# Mutating an antibody Fv against a Bordetella DUF192 protein

The target was a DUF192 domain-containing protein from an unclassified Bordetella.

Target sequence (residues cited without a prefix): MAGPTHAQGITEPQAVLPKTQLSAGIHIIQAEVANSDETRQRGLMFRKRLDGNDGMLFVFERPDKQCFWMHNTPLPLSIAFIADDGTIVNIDDMAPETDDTHCSRKPVRYALEMAQGWFADHGISAGKKIDGLP

Starting Fv (heavy chain H: and light chain L:, each numbered sequentially): VH: QVKLVESGGGVVQPGRSLRLSCEASGFTVSDYYIHWVRQAPGKGLEWVAVITSLLGVTYYADSVKGRFTISRDNSKNTVFMQMDSLRAEDTAVYYCHRIEYLIGIEYYYWGQGTLVTVSS VL: DIQMTQSPSTLSASVGDRVTITCRASQSISKFLAWYQQKAGKAPKLLIYKASNLGSGVPSRFSGSGSETDFTLTISSLQPDDVATYYCQQLPRTLRTFGQGTKVEIK

The predicted pose of the binder on its target:
């Protein structure tokens, strides 16, 4: 048996992560929780489908400036950067398979990715609160 | 063993065309972004173009937009760059290049380059 | 487009000297900057990624620092093997631009 080979990069989606329910006012979100370096780096890379009110919640150990990109991510997404108290700091739309970075305007504890346009379609903007955060 | 091998360079007159190839081995070409970077003799590196992974979206530097076209043939595990309406300032070594993003480290892979000379 | 400006264009130093090369971005690129070393006739080699992380197999005399718009590559003790041209590159845009390069020579 050959010894360890060069590690292969990310070439397939990660398994569906445990979900948590979040809310923004009356709107319910079913979010997969990415709370480790590995799950946060993989995110929604190579994912081909994201239904309705499904999303991915990125959880960070400490508030910090966070930057996201759409590397290997074919789905159009919007991202909400969320402060420690659950308040949305800023929301960006992100084009599929682009490497342009989208960063929080100030330190955040969470980022929430939804299908592009989801926040605008539900009347959710910066300053609104997300409930249910771990 | 990740390898990238460029070919198709040569000497051509201004206004003519060339097609460069970047053949990949050790990985599936459609799983990664493949970039073209060029370097004119005695000059610096210039980013030229990219084709993305799943969707195969292409982006170009302004200096080549409308004249260069990237394509990908997955059955040959190869990326091509068709270079039309070549100009003297397109004279360069052309590299293809990709990046491996791992946790805690990044690996950058370059081909050996292929020389394109555009002169009368 | 993000423009990357390196200085100096050419640098001569003695073996053992501390060498500093700077790179300025026209807009904030956070920490998403790479440094490359290129020797004559060879493809570029990664030195530093994400502004400060050493690439695989890169000697510890190389270091990087900076964020946002101002970045520095440092060689703590210049060696003959370090004669090369050095480039910075921004990565937070799909249109990835390079600095113009810094040629390092031994006196």
């Amino acid at each position: 048996m050959a010894g360890p080979t060069h590690a292969q990069g990310i070439t397939e989606p990660q398994a569906v992560l445990p979900k948590t329910q979040l809310s923004a006012g009356i709107h319910i979100i079913q979010a997969e929780v990415a709370n480790s370096d590995e799950t946060r780096q993989r995110g929604l890379m190579f994912r081909k489908r994201l239904d309705g009110n499904d999303g991915m919640l990125f959880v960070f150990e400490r508030p910090d400036k966070q930057c996201f990109w759409m590397h290997n991510t074919p789905l159009p997404l919007s991202i909400a950067f969320i402060a420690d108290d659950g308040t949305i700091v800023n929301i960006d739309d992100m084009a599929p398979e682009t490497d342009d970075t989208h960063c929080s305007r100030k330190p955040v504890r969470y980022a929430l990715e939804m299908a592009q346009g989801w926040f605008a379609d539900h009347g959710i903007s910066a300053g609104k609160k997300i409930d249910g955060l771990p | 063993q990740v390898k990238l091998v460029e070919s198709g360079g040569g000497v051509v007159q201004p206004g003519r065309s060339l097609r460069l190839s970047c053949e990949a081995s050790g990985f599936t070409v459609s799983d990664y972004y493949i970039h073209w970077v060029r370097q004119a003799p005695g000059k610096g590196l210039e980013w030229v173009a990219v084709i993305t992974s799943l969707l195969g979206v292409t982006y170009y530097a302004d200096s080549v937009k409308g004249r260069f076209t990237i394509s990908r043939d997955n059955s040959k595990n190869t990326v091509f760059m068709q270079m039309d309406s070549l100009r003297a300032e397109d004279t360069a070594v052309y590299y293809c290049h990709r990046i491996e993003y791992l946790i805690g480290i990044e690996y950058y892979y370059w081909g050996q380059g292929t020389l394109v000379t555009v002169s009368s | 487009d993000i423009q990357m400006t390196q200085s100096p264009s050419t640098l001569s130093a003695s073996v053992g000297d501390r060498v500093t090369i700077t790179c300025r971005a026209s807009q904030s690129i956070s920490k998403f900057l790479a440094w490359y070393q290129q020797k004559a006739g060879k493809a570029p080699k990664l030195l530093i990624y994400k502004a400060s992380n050493l690439g695989s197999g890169v000697p510890s005399r190389f270091s990087g620092s900076g964020s946002e718009t101002d970045f520095t590559l440092t060689i703590s003790s210049l060696q003959p093997d370090d004669v090369a041209t050095y480039y910075c590159q921004q990565l937070p845009r799909t249109l990835r631009t390079f600095g113009q390069g810094t040629k390092v020579e031994i006196k």

All structures and effects on binding were computed rather than measured, with each outcome reflecting how a structure prediction model judged the interface.

## Design 1: H:Y101->W

H:Y101->W, in CDR-H3, was predicted to be very harmful. The tyrosine had rested against target W69 and H71, whereas the tryptophan variant could not be placed reliably on the target. The larger indole may not have fitted beside those two rings.

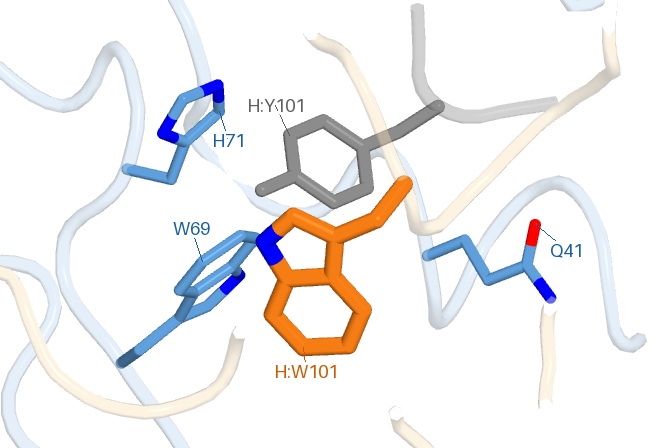
H:Y101->W near target Q41, W69 and H71, with the old side chain gray, the new one orange and target residues blue. Dashes in these pictures mark polar contacts in a single prediction; some don't hold up in repeat predictions, and the text doesn't count them.

## Design 2: L:S30->E and L:R93->K

Pairing L:S30->E in CDR-L1 with L:R93->K in CDR-L3 ranked far lower than the incumbent, still the starting Fv. The serine had grazed target C67, and the arginine had leaned on D100. No dependable complex emerged, and this design alone could not separate the two mutations.

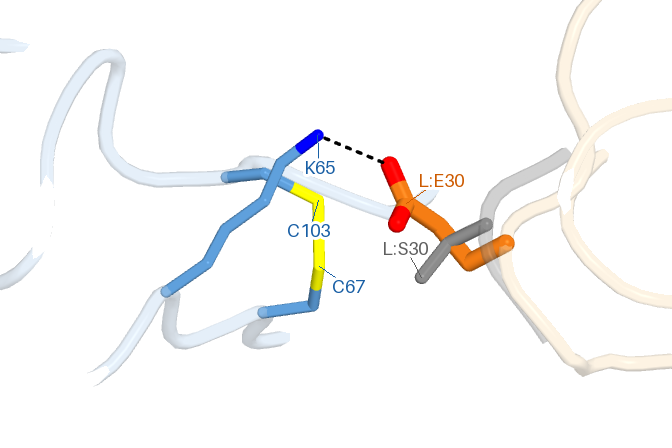
L:S30->E with target K65, C67 and C103.

## Design 3: H:V57->K

H:V57->K, in CDR-H2, ranked lower than the starting Fv. The valine had made no stable contact, while the lysine hydrogen-bonded to the backbone of target P96. Elsewhere, H:L102 gained packing against target I10 and Q41, and H:Y107 against A7. However, H:Y101 lost target H71, and L:F32 lost C67 and T101. These lost aromatic contacts may have outweighed the gains.

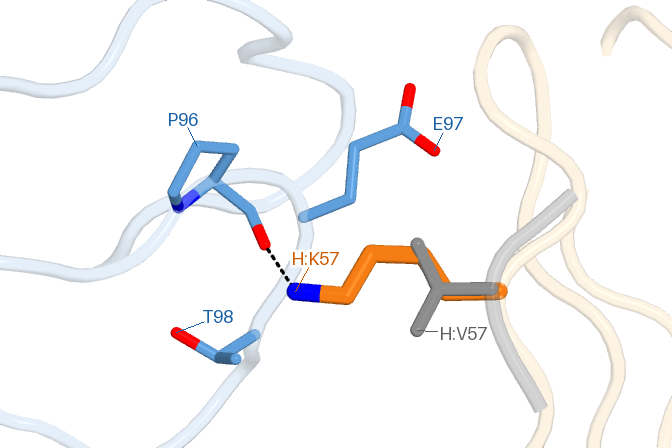
H:V57->K beside target P96, E97 and T98.

## Design 4: H:Y101->K and H:Y107->E

Together, the CDR-H3 mutations H:Y101->K and H:Y107->E were predicted to be strongly harmful. H:Y101 had packed against target W69 and H71, and H:Y107 against H6. With both rings replaced by flexible, charged side chains, the Fv's placement became uncertain. Lost aromatic packing was a plausible cause, although neither mutation was tested alone.

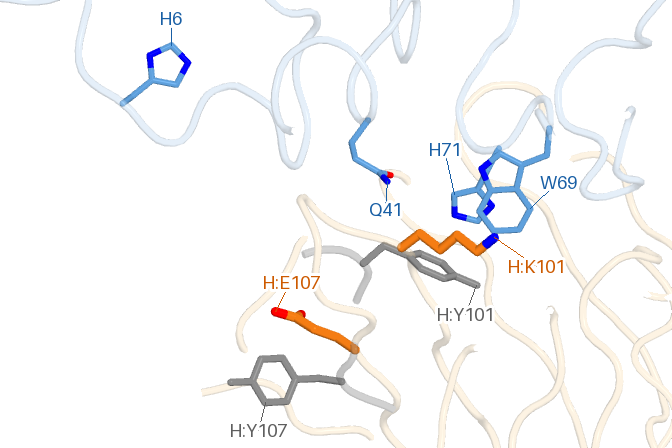
H:Y101->K and H:Y107->E with target H6, Q41, W69 and H71.

## Design 5: L:P92->N

L:P92->N, in CDR-L3, ranked far higher, and this design became the incumbent. The proline had packed against target T101 and shared a backbone-to-backbone hydrogen bond with it. Asparagine kept both interactions and added another hydrogen bond to T101. An amide can pair with a threonine hydroxyl as a proline ring cannot, which probably helped. The gain came despite H:Y32 losing its bond to the backbone of target G9.

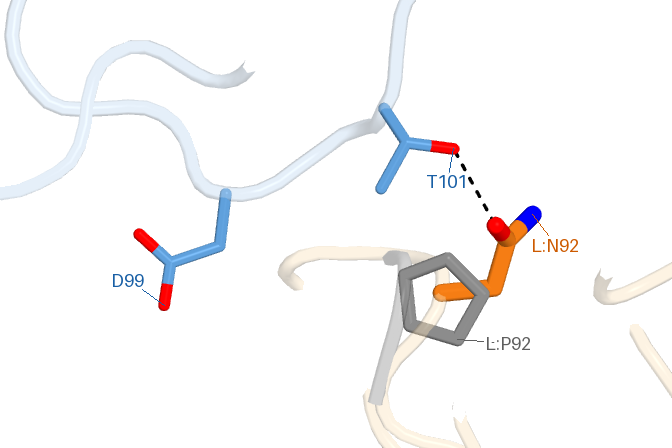
L:P92->N beside target D99 and T101.

## Design 6: L:S30->E

Made alone on the new incumbent, L:S30->E was predicted to be very harmful. The CDR-L1 serine had only brushed target K65 and C67. Glutamate formed a salt bridge with K65 and packed against C67 and C103, so the contacts did not explain the drop. The result suggested that this mutation could have been enough to sink design 2.

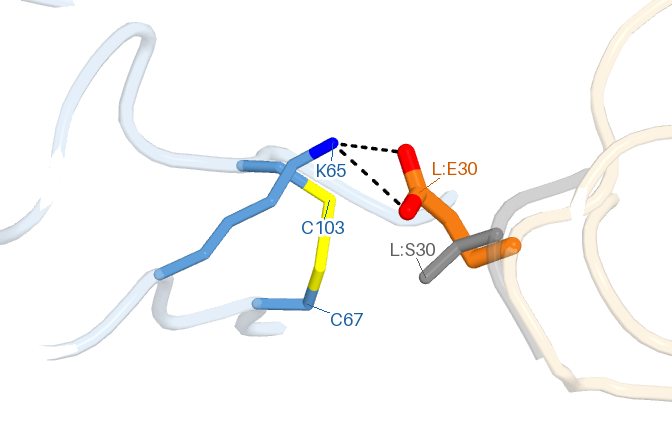
L:S30->E near target K65, C67 and C103.

## Design 7: H:Y32->V and L:S30->A

The combination of H:Y32->V in CDR-H1 and L:S30->A in CDR-L1 ranked far lower. The tyrosine had lain against target T11, but the shorter valine found no lasting partner. The alanine still skimmed target C67. H:L54 lost its packing against target K48, and H:Y59 lost a hydrogen bond to the E97 backbone while H:Y33 gained one. Removing the ring may have mattered, though its effect was not isolated.

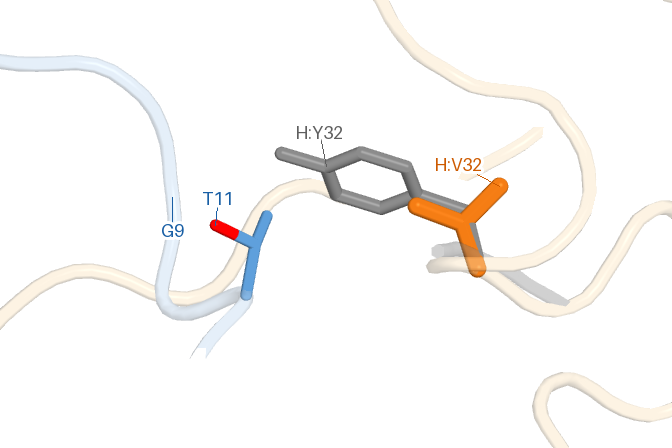
H:Y32->V with target G9 and T11.

## Design 8: H:S53->P and H:L55->D

H:S53->P with H:L55->D, both in CDR-H2, was predicted to be severely harmful. The serine had hydrogen-bonded to target N72 and E97. The leucine had packed against P74 and E97 and bonded to E97 through its backbone. Neither replacement held a contact, and the Fv docked differently. Proline lacks serine's hydrogen-bond donors and aspartate could repel E97, so either might have dislodged the loop.

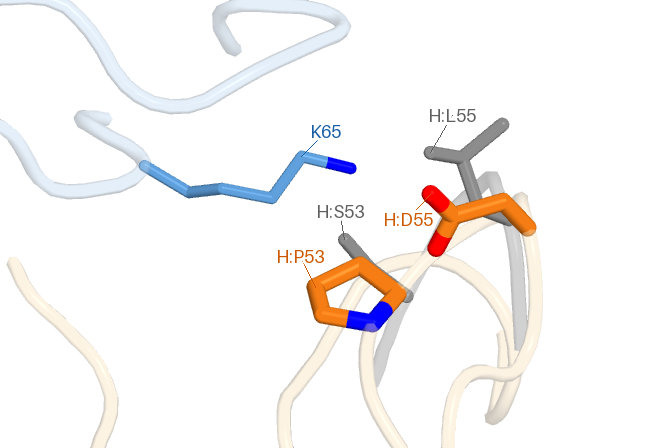
H:S53->P and H:L55->D with target K65, the old binder superimposed on the new pose.

## Design 9: H:V57->K

On the incumbent carrying L:P92->N, H:V57->K ranked higher and was carried forward. As in design 3, lysine reached from CDR-H2 to hydrogen-bond with the backbone of target P96, where valine had lacked a partner. This time no contacts were lost elsewhere, which probably let the added bond pay off. The mutation's predicted value thus depended on its background.

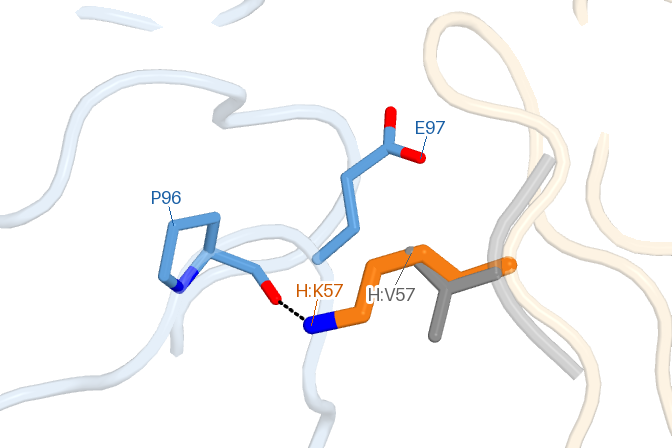
H:V57->K beside target P96 and E97.

## Design 10: H:L102->A

H:L102->A, in CDR-H3, was predicted to be harmless, ranking about level with the incumbent, and was not kept. The leucine had made only glancing contact with target A7, Q8, G9 and Q41. Alanine packed against A7 and bonded to Q41 through its backbone. H:E100 gained packing against target G9, while H:I103 lost D37. The leucine's bulk appeared dispensable.

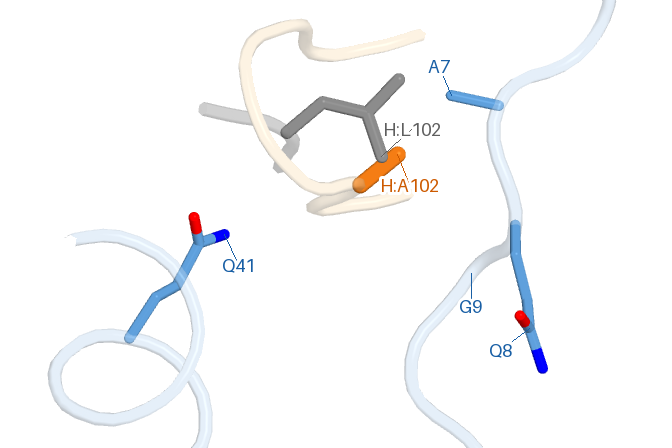
H:L102->A among target A7, Q8, G9 and Q41.

## Design 11: H:S53->Q and H:L102->P

With H:S53->Q in CDR-H2 and H:L102->P in CDR-H3, the design ranked far lower. The serine had bonded to target N72 and E97, the leucine had been loosely engaged, and the double mutant gave no trustworthy complex. Glutamine may have been too long for the serine's site, or proline may have distorted CDR-H3.

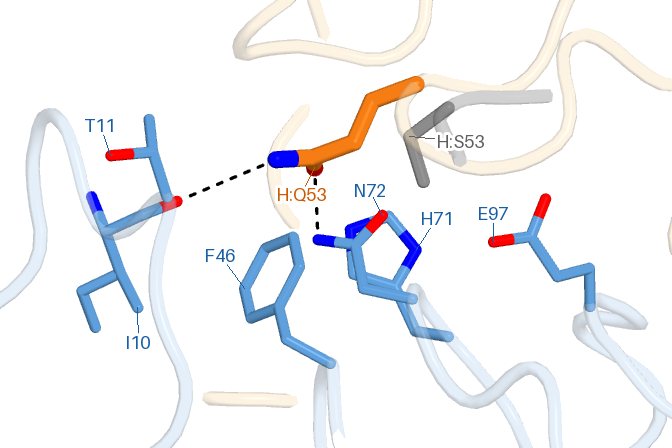
H:S53->Q with surrounding target residues, including F46, H71, N72 and E97.

## Design 12: H:Y33->Q

H:Y33->Q, in CDR-H1, was predicted to be harmful. The tyrosine had packed against target H71 and D99 and hydrogen-bonded to D99. Glutamine bonded to both but packed only against H71, and H:L54 lost target K48. An extra polar contact apparently could not replace the ring's broad surface.

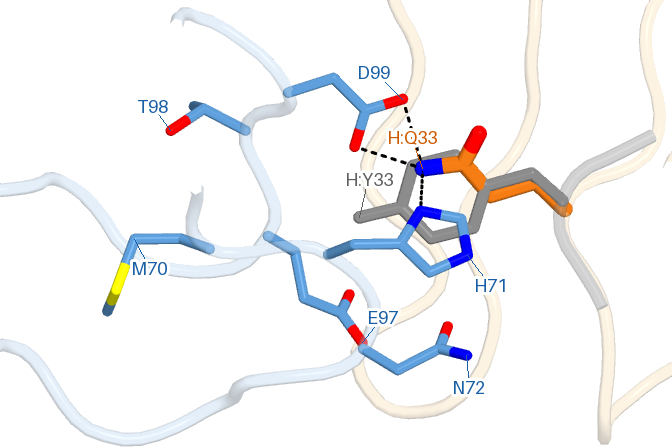
H:Y33->Q near target H71, N72, E97 and D99.

## Design 13: H:Y33->R

At the same position, H:Y33->R ranked far lower than the incumbent. Arginine might in principle have paired with target D99, but no reliable binding mode was found. Its long, charged side chain was probably a poor substitute for a ring seated against H71 and D99.

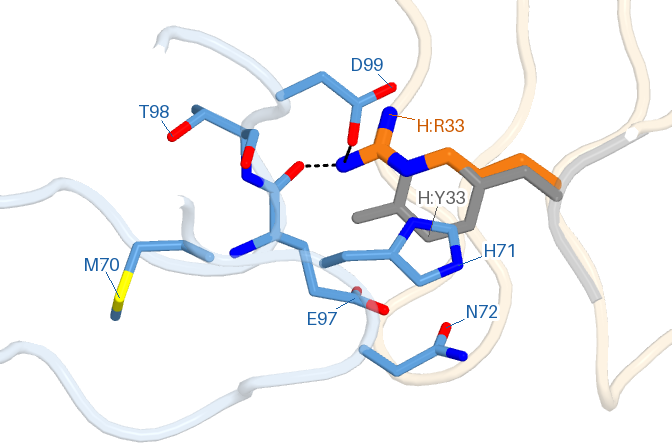
H:Y33->R near target H71, N72, E97 and D99.

## Design 14: L:L91->K and L:R93->K

The CDR-L3 pair L:L91->K and L:R93->K was predicted to be helpful, and both mutations entered the incumbent. Like their predecessors, L:K91 only grazed target D99 and L:K93 packed against D100. The one new contact was packing between L:R96 and target D99. Added positive charge near two aspartates may have helped, but neither mutation could be credited alone.

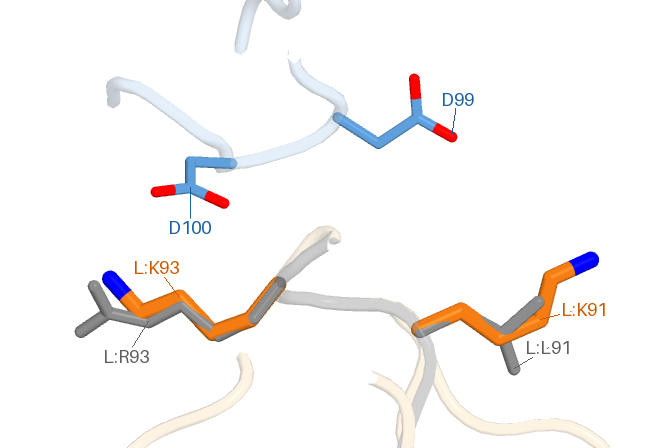
L:L91->K and L:R93->K beside target D99 and D100.

## Design 15: H:Y33->H

H:Y33->H, in CDR-H1, ranked lower. Histidine packed against target H71 and N72 but gave up the tyrosine's packing and hydrogen bond with D99. H:L54 also shifted from target K48 to F46. The smaller ring seemed unable to span H71 and D99.

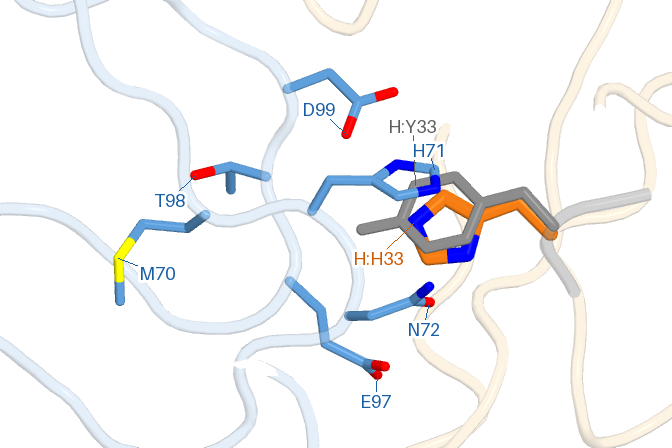
H:Y33->H near target H71, N72, E97 and D99.

## The final incumbent

Design 14 was the best overall, carrying H:V57->K, L:L91->K, L:P92->N and L:R93->K. It ranked far higher than the starting Fv, and its interface was predicted with confidence.

Final sequence: VH: QVKLVESGGGVVQPGRSLRLSCEASGFTVSDYYIHWVRQAPGKGLEWVAVITSLLGKTYYADSVKGRFTISRDNSKNTVFMQMDSLRAEDTAVYYCHRIEYLIGIEYYYWGQGTLVTVSS VL: DIQMTQSPSTLSASVGDRVTITCRASQSISKFLAWYQQKAGKAPKLLIYKASNLGSGVPSRFSGSGSETDFTLTISSLQPDDVATYYCQQKNKTLRTFGQGTKVEIK

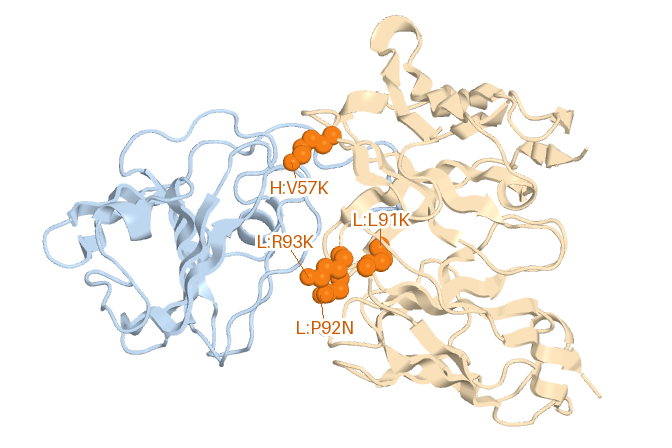
The whole final complex, with the target pale blue, the binder pale orange and side chains that differ from the start as orange spheres.

## What the predictions favored

The modelled interface centered on the target's acidic loop from P96 to T101. On the heavy-chain side, H:T52 through H:L55 and H:Y59 surrounded target E97 with hydrogen bonds. The predictions favored keeping a small donor at H:S53 and a hydrophobic side chain at H:L55, although both were changed only in pairs. H:K57 reached the P96 backbone but helped only once L:N92 was present.

On the light-chain side, the favored arrangement was an amide at L:N92 for target T101, with basic or polar residues at L:K91, L:K93, L:T94 and L:R96 around D99 and D100.

Tyrosine was preferred over every replacement tried at H:Y33, where it bridged target H71 and D99, and at H:Y101, against W69 and H71. H:L102 tolerated trimming to alanine.

The predictions argued against glutamate at L:S30 and against the paired mutations that put proline into heavy-chain loops or removed contacting tyrosines. A new hydrogen bond or salt bridge was not sufficient by itself, and the favored mutations added contacts while preserving the existing packing.